# Mutations at the interface of a nanobody and a sporulation protein

The target was a YlmC/YmxH family sporulation protein from Proteinivoraceae.

Target sequence: MRISDLRNKEILNFNEGLLIGQFDDLEIDLEKGLIKSLIISGKRGFLGFFHDEPDIIIPWNKIIKIGHDVIIVDLSPNNEKDFKFEGEK

Starting nanobody, numbered sequentially along the chain: EVQVVESGGGLVQPGGSLRLSCAASGFTYTNTLTSLAWYRQAPGNQHERVAIIYALGRTTYPDSVKGRFTISRDNAKNTGYLQMNSLKSEDTAVYYCARIAVDLDDARLYSYWGQGTQVTVSS

A model of the two together, with the target as the first chain:
């Protein structure tokens, strides 16, 4: 699979149910030849406003699933407010 | 089969209010995350998103309508709403409801659009 195939997919943050766009940059570990993170540059802004927003950094180990249309990620920091998603208990 | 139908459009004077509805049927919410958005298009313009409510309830609005428009939904009725207050002539457009669903099992994205409802703000 090529990186260009991944760049065409939408990214869903599962934790917030939020479609956050497509990545446009990568963070690479040069020593190991590995991708560390996908990056969504903050220039475009989530709401289309003309603000410089921080980059969204998606560590590779936060990717839950790579599907045909969507990359599902979980950007739920352990120290933020917990969100309940419907599940069995 | 999924269907999305908008209603509630019409003619209103400047400063008036309208409430648009977006009814959906045939939709299964099993293991999906679904967002609801309202778009509008005036003649000669591109589509503009005027509100979105994401699957877990976060809402966002562009500056052009912030403070005047409110998106909401009633999941039990499979219906979304756009409350539009303090309407201006520049809000005249066809308004479209879009439902954007991500199936968490296969990571596919499905979008469903209504036919649109006309809103005209004129004195």
């Amino acid at each position: 699979m090529r990186i260009s195939d991944l760049r065409n997919k939408e990214i869903l943050n599962f934790n917030e149910g939020l479609l956050i766009g497509q990545f446009d940059d990568l963070e690479i570990d040069l020593e190991k030849g590995l991708i560390k993170s996908l990056i969504i540059s903050g220039k475009r802004g989530f709401l289309g406003f003309f603000h410089d927003e921080p980059d969204i950094i998606i560590p590779w180990n936060k990717i839950i699933k790579i599907g045909h249309d969507v990359i599902i990620v979980d950007l739920s920091p352990n120290n933020e407010k917990d969100f309940k998603f419907e599940g069995e208990k | 089969e999924v269907q999305v139908v908008e209603s509630g459009g019409g003619l209103v004077q400047p400063g008036g209010s309208l409430r648009l509805s977006c009814a959906a049927s045939g939709f299964t919410y099993t293991n999906t995350l679904t967002s609801l958005a309202w778009y509008r298009q005036a003649p000669g313009n591109q589509h503009e998103r005027v509100a979105i409510i994401y699957a877990l309830g976060r809402t966002t609005y562009p500056d052009s309508v912030k403070g005047r428009f409110t998106i909401s939904r009633d999941n039990a009725k499979n219906t979304g709403y756009l409350q539009m207050n303090s309407l201006k002539s520049e809000d005249t457009a066809v308004y479209y409801c879009a439902r954007i669903a991500v199936d968490l099992d296969d990571a596919r994205l499905y979008s469903y659009w209504g036919q649109g409802t006309q809103v005209t703000v004129s004195s």

All structures and outcomes here were computed rather than measured, and real binding may differ.

## 1. A107W

Nanobody A107, in CDR3, lay against target K65, G67, V70 and I72, and its backbone hydrogen-bonded to those of D69 and V70. Mutation to tryptophan was predicted to be strongly deleterious.

The nanobody could no longer be placed reliably on the target. With the backbones so close together, there was probably no room for an indole ring. The starting sequence remained the working design.

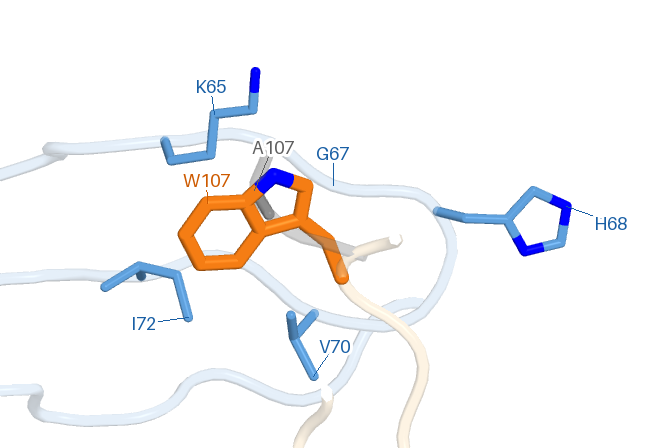
A107W, with the old side chain in gray, the new one in orange, and target K65, G67, H68, V70 and I72 in blue. The close-ups each come from a single predicted structure, whose polar contacts are dashed; the description keeps to bonds found in a majority of the models.

## 2. L109H

Histidine replaced CDR3 residue L109, which touched target L19, D69 and V70 and made a backbone hydrogen bond to D69. The calculation heavily disfavored this design.

No dependable binding orientation emerged. A rigid, polar ring may have fitted poorly on this partly hydrophobic surface, and leucine was kept.

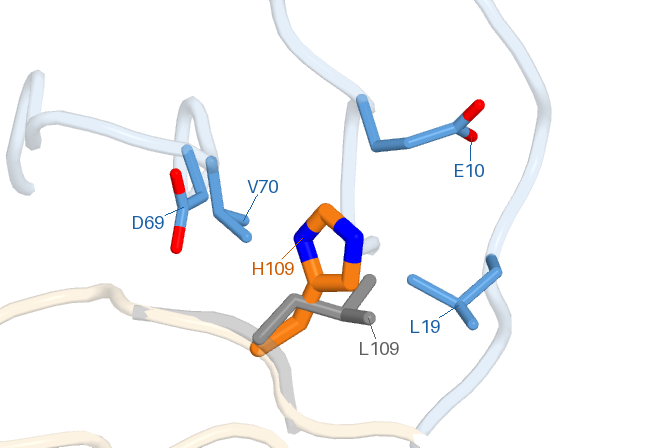
L109H overlaid on the earlier design's pose, with target E10, L19, D69 and V70.

## 3. L56D

In CDR2, L56 rested on target E16 and G17. Aspartate in its place was predicted to weaken binding greatly.

The modelled complex was too uncertain to show contacts. The mutation removed nonpolar surface and probably placed a negative charge beside the acidic E16, either of which could have been costly. L56 stayed.

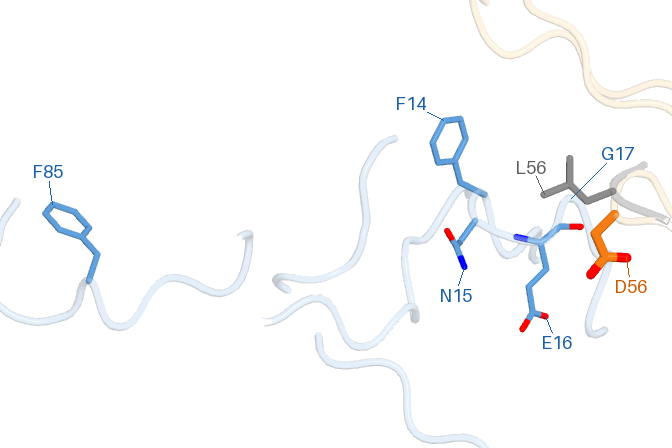
L56D beside target F14, N15, E16 and G17.

## 4. R58I

R58, also in CDR2, formed a salt bridge with target E16. Exchanging it for isoleucine gave a better predicted binder.

I58 packed against target E16 and L18, while nanobody Y54 and I100 both gained contact with target L19. Exposed salt bridges often contribute little because water competes for the charges, so the added hydrophobic packing plausibly outweighed the lost ion pair. R58I entered the working design.

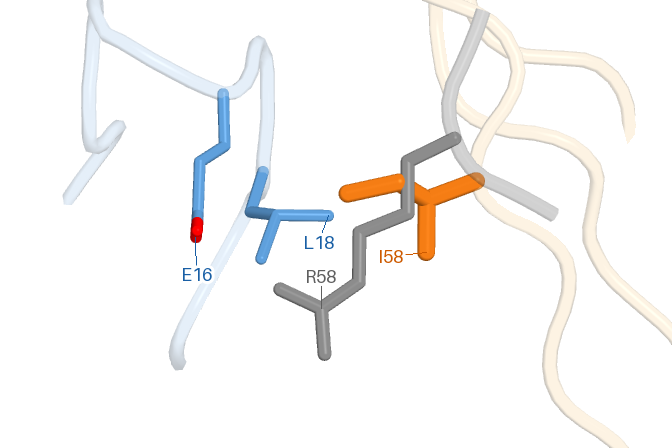
R58I with target E16 and L18.

## 5. A107G

In the working design, the methyl group of A107 sat among target K65, V70 and I72. Removing it by mutation to glycine was disfavored by the calculation.

G107 kept the backbone hydrogen bonds to target D69 and V70 but lost the packing. Contacts also shifted elsewhere: nanobody D106 gained a backbone hydrogen bond with target H68, nanobody L109 traded target E10 for L19, and nanobody Y54 and I100 lost that same leucine. Alanine was retained. It seemed to fill a space that glycine left empty and tryptophan overfilled.

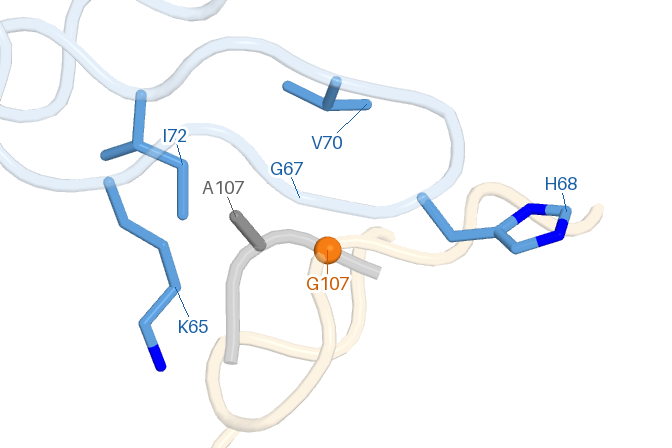
A107G among target K65, G67, H68, V70 and I72.

## 6. T60N/S111T

Neither T60 in CDR2 nor S111 in CDR3 made consistent contact with the target. Together, their mutations to asparagine and threonine were predicted to be beneficial.

The new residues made no lasting contacts either, so the interface did not explain the gain, and neither mutation could be credited alone. Both were carried forward.

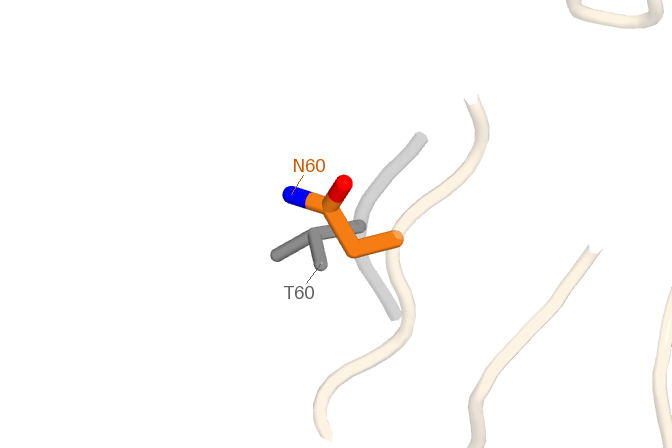
T60N, with no target residue near enough to be drawn.

## 7. L56N

Nanobody L56, still lying on target E16 and G17, was changed to asparagine. The result was a much poorer predicted binder.

N56 touched E16 and hydrogen-bonded to its backbone, but lost G17. Nanobody I58 also lost target E16 and L18, and nanobody L33 lost target L12, although nanobody L109 gained target L19. The new hydrogen bond apparently could not repay the lost packing. Because asparagine is uncharged, repulsion was probably not the whole problem with aspartate. Leucine remained.

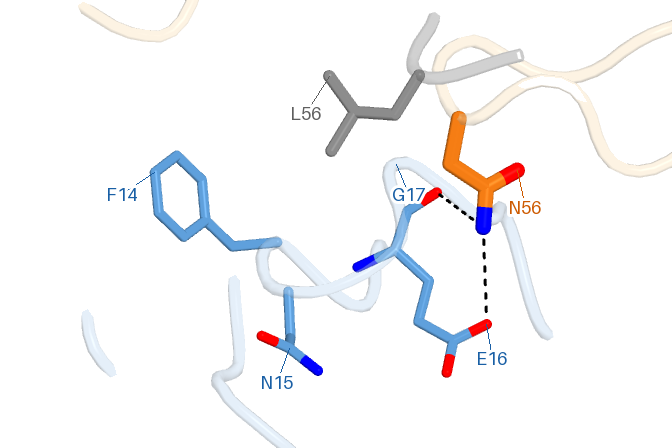
L56N next to target F14, N15, E16 and G17.

## 8. L104H

CDR3 residue L104 leaned on the aromatic ring of target F14. Introducing histidine was predicted to be highly deleterious.

The model found no convincing arrangement of the complex. The hydrophobic surface around F14 likely suited leucine better than a polar imidazole, and the mutation was dropped.

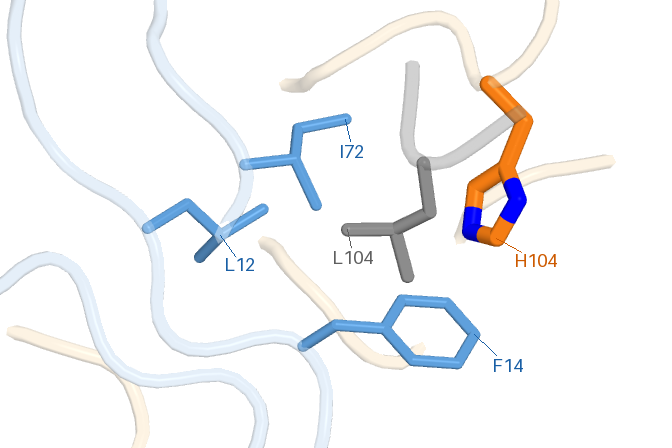
L104H with target L12, F14 and I72.

## 9. L56H

This design put histidine at nanobody position 56, where leucine contacted target E16 and G17. It was predicted to weaken binding, though less than aspartate or asparagine had.

H56 maintained both contacts. Its ring may have supplied some of the packing that the smaller polar residues could not, while remaining harder to strip of water than leucine. The working design was unchanged.

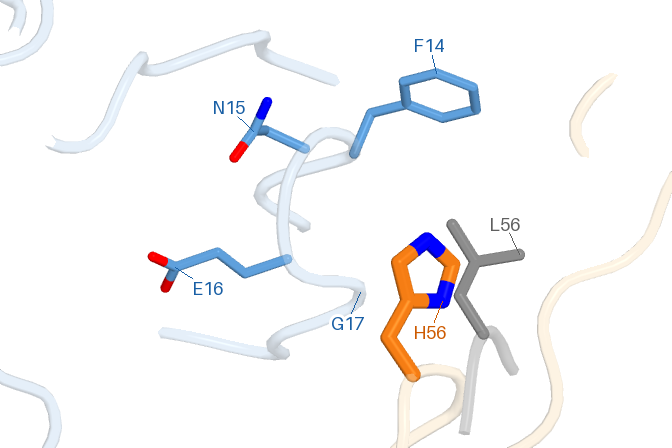
L56H alongside target F14, N15, E16 and G17.

## 10. L33Y

L33 in CDR1 touched target L12 and F14. The calculation favored its replacement with tyrosine.

Y33 preserved both contacts, reached target G17 and hydrogen-bonded to the backbone of F14. The likely advantage was that, unlike N56, it added a polar interaction without giving up packing. L33Y joined the working design.

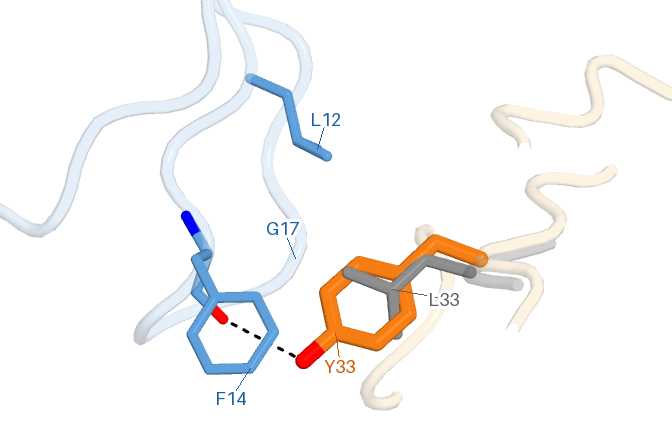
L33Y with target L12, F14 and G17.

## 11. L36I

L36, another CDR1 residue, had no persistent contact with the target. Mutation to isoleucine was predicted to be neutral.

I36 likewise stayed out of the interface, where such a conservative swap probably altered little. The working design kept leucine.

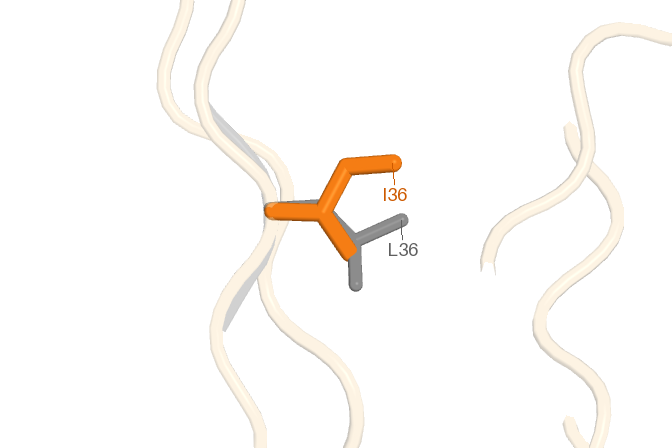
L36I, with no target residue within drawing range.

## 12. Y33I/V102Y

Nanobody Y33 contacted target L12, F14 and G17, while V102 in CDR3 sat against target L12 and V70. Changing them to isoleucine and tyrosine, respectively, was strongly disfavored by the calculation.

There was no trustworthy pose to inspect. Isoleucine could not supply the hydrogen bond of a tyrosine hydroxyl, and Y102 may have been too bulky for the valine's site, but these effects could not be separated. Neither mutation was adopted.

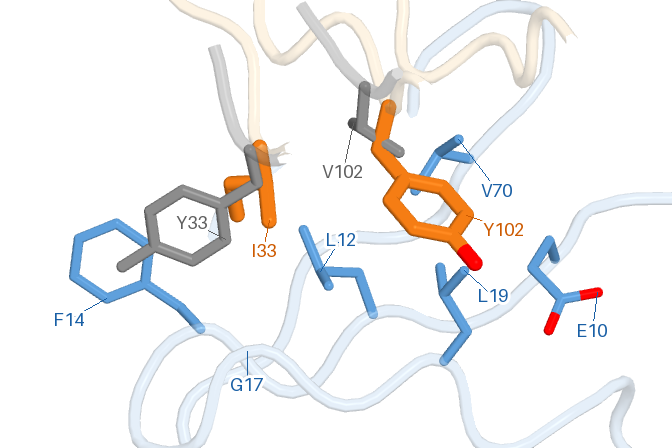
Y33I/V102Y overlaid on the earlier design's pose, with target E10, L12, F14, G17, L19 and V70.

## 13. Y33L/L104I

Nanobody Y33 and L104 both touched target F14, with Y33 also reaching L12 and G17. Returning the first to leucine and changing the second to isoleucine produced a poorer predicted binder.

L33 kept L12 and F14 but lacked the G17 contact and the hydrogen bond. I104 contacted target F14 and I72 and made a backbone hydrogen bond to K65. Undoing the favorable L33Y mutation could have accounted for the decline, leaving the effect of L104I uncertain. The pair was set aside.

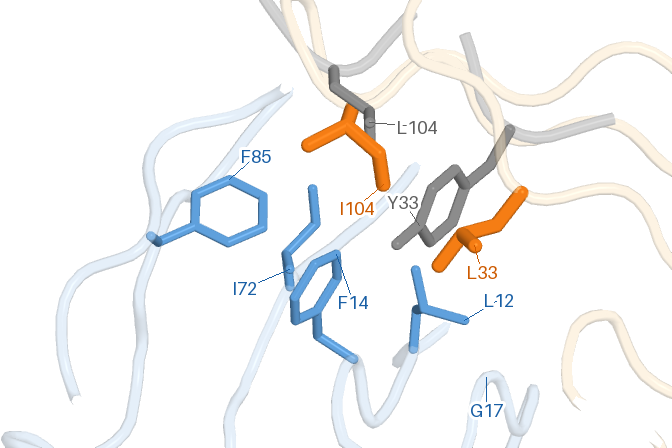
Y33L/L104I near target L12, F14, G17 and I72.

## 14. L109N

In the working design, L109 lay against target E10, D69 and V70. Asparagine here was predicted to be deleterious.

N109 retained D69 and V70, including the backbone hydrogen bond to D69, but lost E10. Together with the histidine result, this suggested a preference for an aliphatic side chain, with the smaller polar residue perhaps easier to accommodate than the ring. L109 stayed.

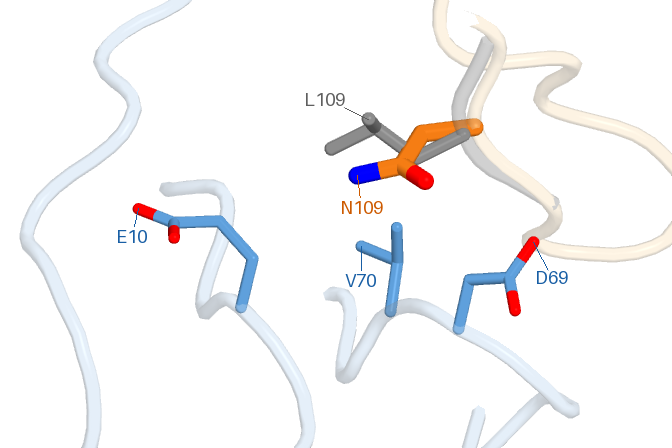
L109N with target E10, D69 and V70.

## 15. A55R/I58N

In CDR2, A55 only grazed target G17, whereas I58 packed against target E16 and L18. Substituting arginine and asparagine, respectively, was predicted to weaken binding sharply.

R55 still made only marginal contact with G17. N58 kept L18 but lost E16, and nanobody L56 lost target G17. Reduced nonpolar packing along CDR2 was a plausible cause, although either mutation could have been responsible. Both were discarded.

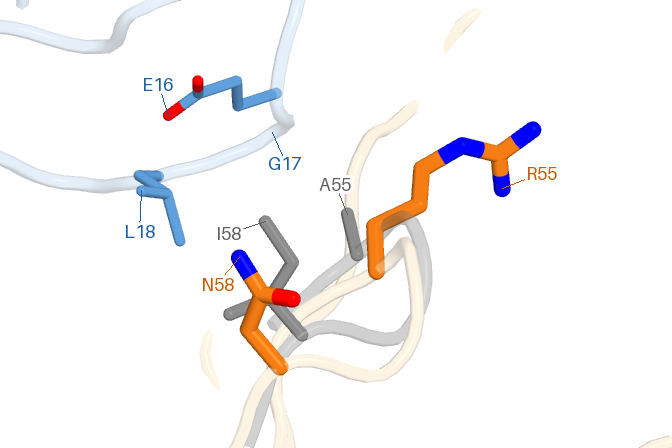
A55R/I58N beside target E16, G17 and L18.

## 16. L104T

Threonine replaced nanobody L104, which rested on target F14. The calculation disfavored the change.

T104 touched both F14 and target I72, so the contacts alone did not explain the loss. As with histidine, a polar group may have been a poor match for this hydrophobic patch. Leucine was retained.

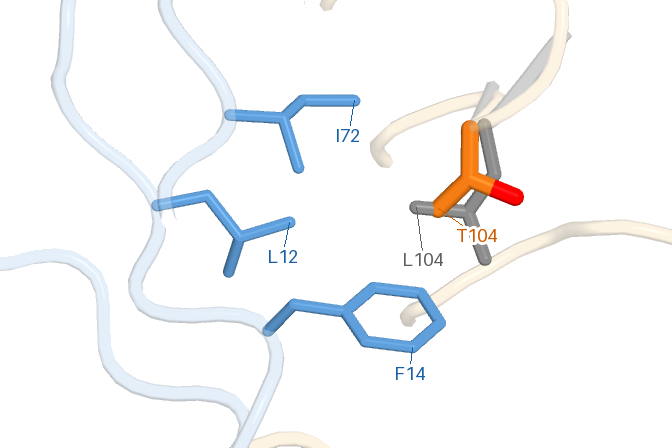
L104T with target L12, F14 and I72.

## What the predictions favor for this target

The best design overall was design 10, which carried L33Y/R58I/T60N/S111T. It was a far better predicted binder than the starting nanobody, and its interface was modelled with confidence.

Final sequence: EVQVVESGGGLVQPGGSLRLSCAASGFTYTNTYTSLAWYRQAPGNQHERVAIIYALGITNYPDSVKGRFTISRDNAKNTGYLQMNSLKSEDTAVYYCARIAVDLDDARLYTYWGQGTQVTVSS

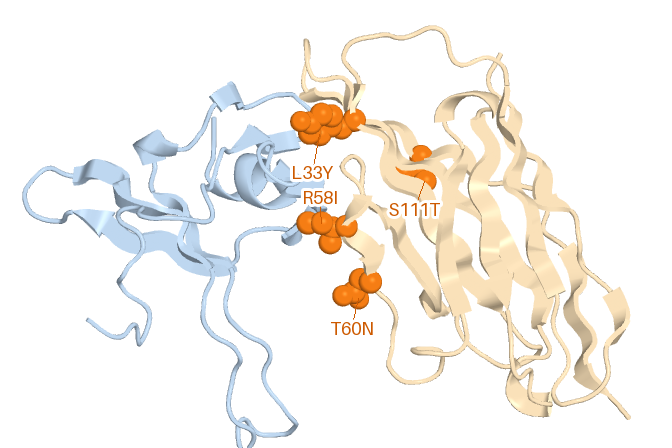
The whole final complex, with the target in pale blue, the nanobody in pale orange and the side chains that differ from the start as orange spheres.

In CDR3, the predictions favored backbone hydrogen bonds to target K65, D69 and V70, surrounded by closely fitted nonpolar side chains. Nanobody position 107 did best with alanine, and positions 104 and 109 with leucine. Nanobody V102 covered target L12 and V70, but was never mutated alone.

In CDR1, the calculation preferred tyrosine at 33, which combined packing with a hydrogen bond to the backbone of target F14. In CDR2, it preferred leucine at 56 and isoleucine at 58, which together with Y54 covered target E16 through L19. Nanobody N60 and T111 were favored as a pair, for reasons the contacts did not reveal.

The predictions argued against polar or charged residues at nanobody position 56, polar residues at 104 and 109, and either a bulky side chain or none at 107. They also argued against trading nonpolar packing for a salt bridge or hydrogen bond, even beside the acidic target residue E16.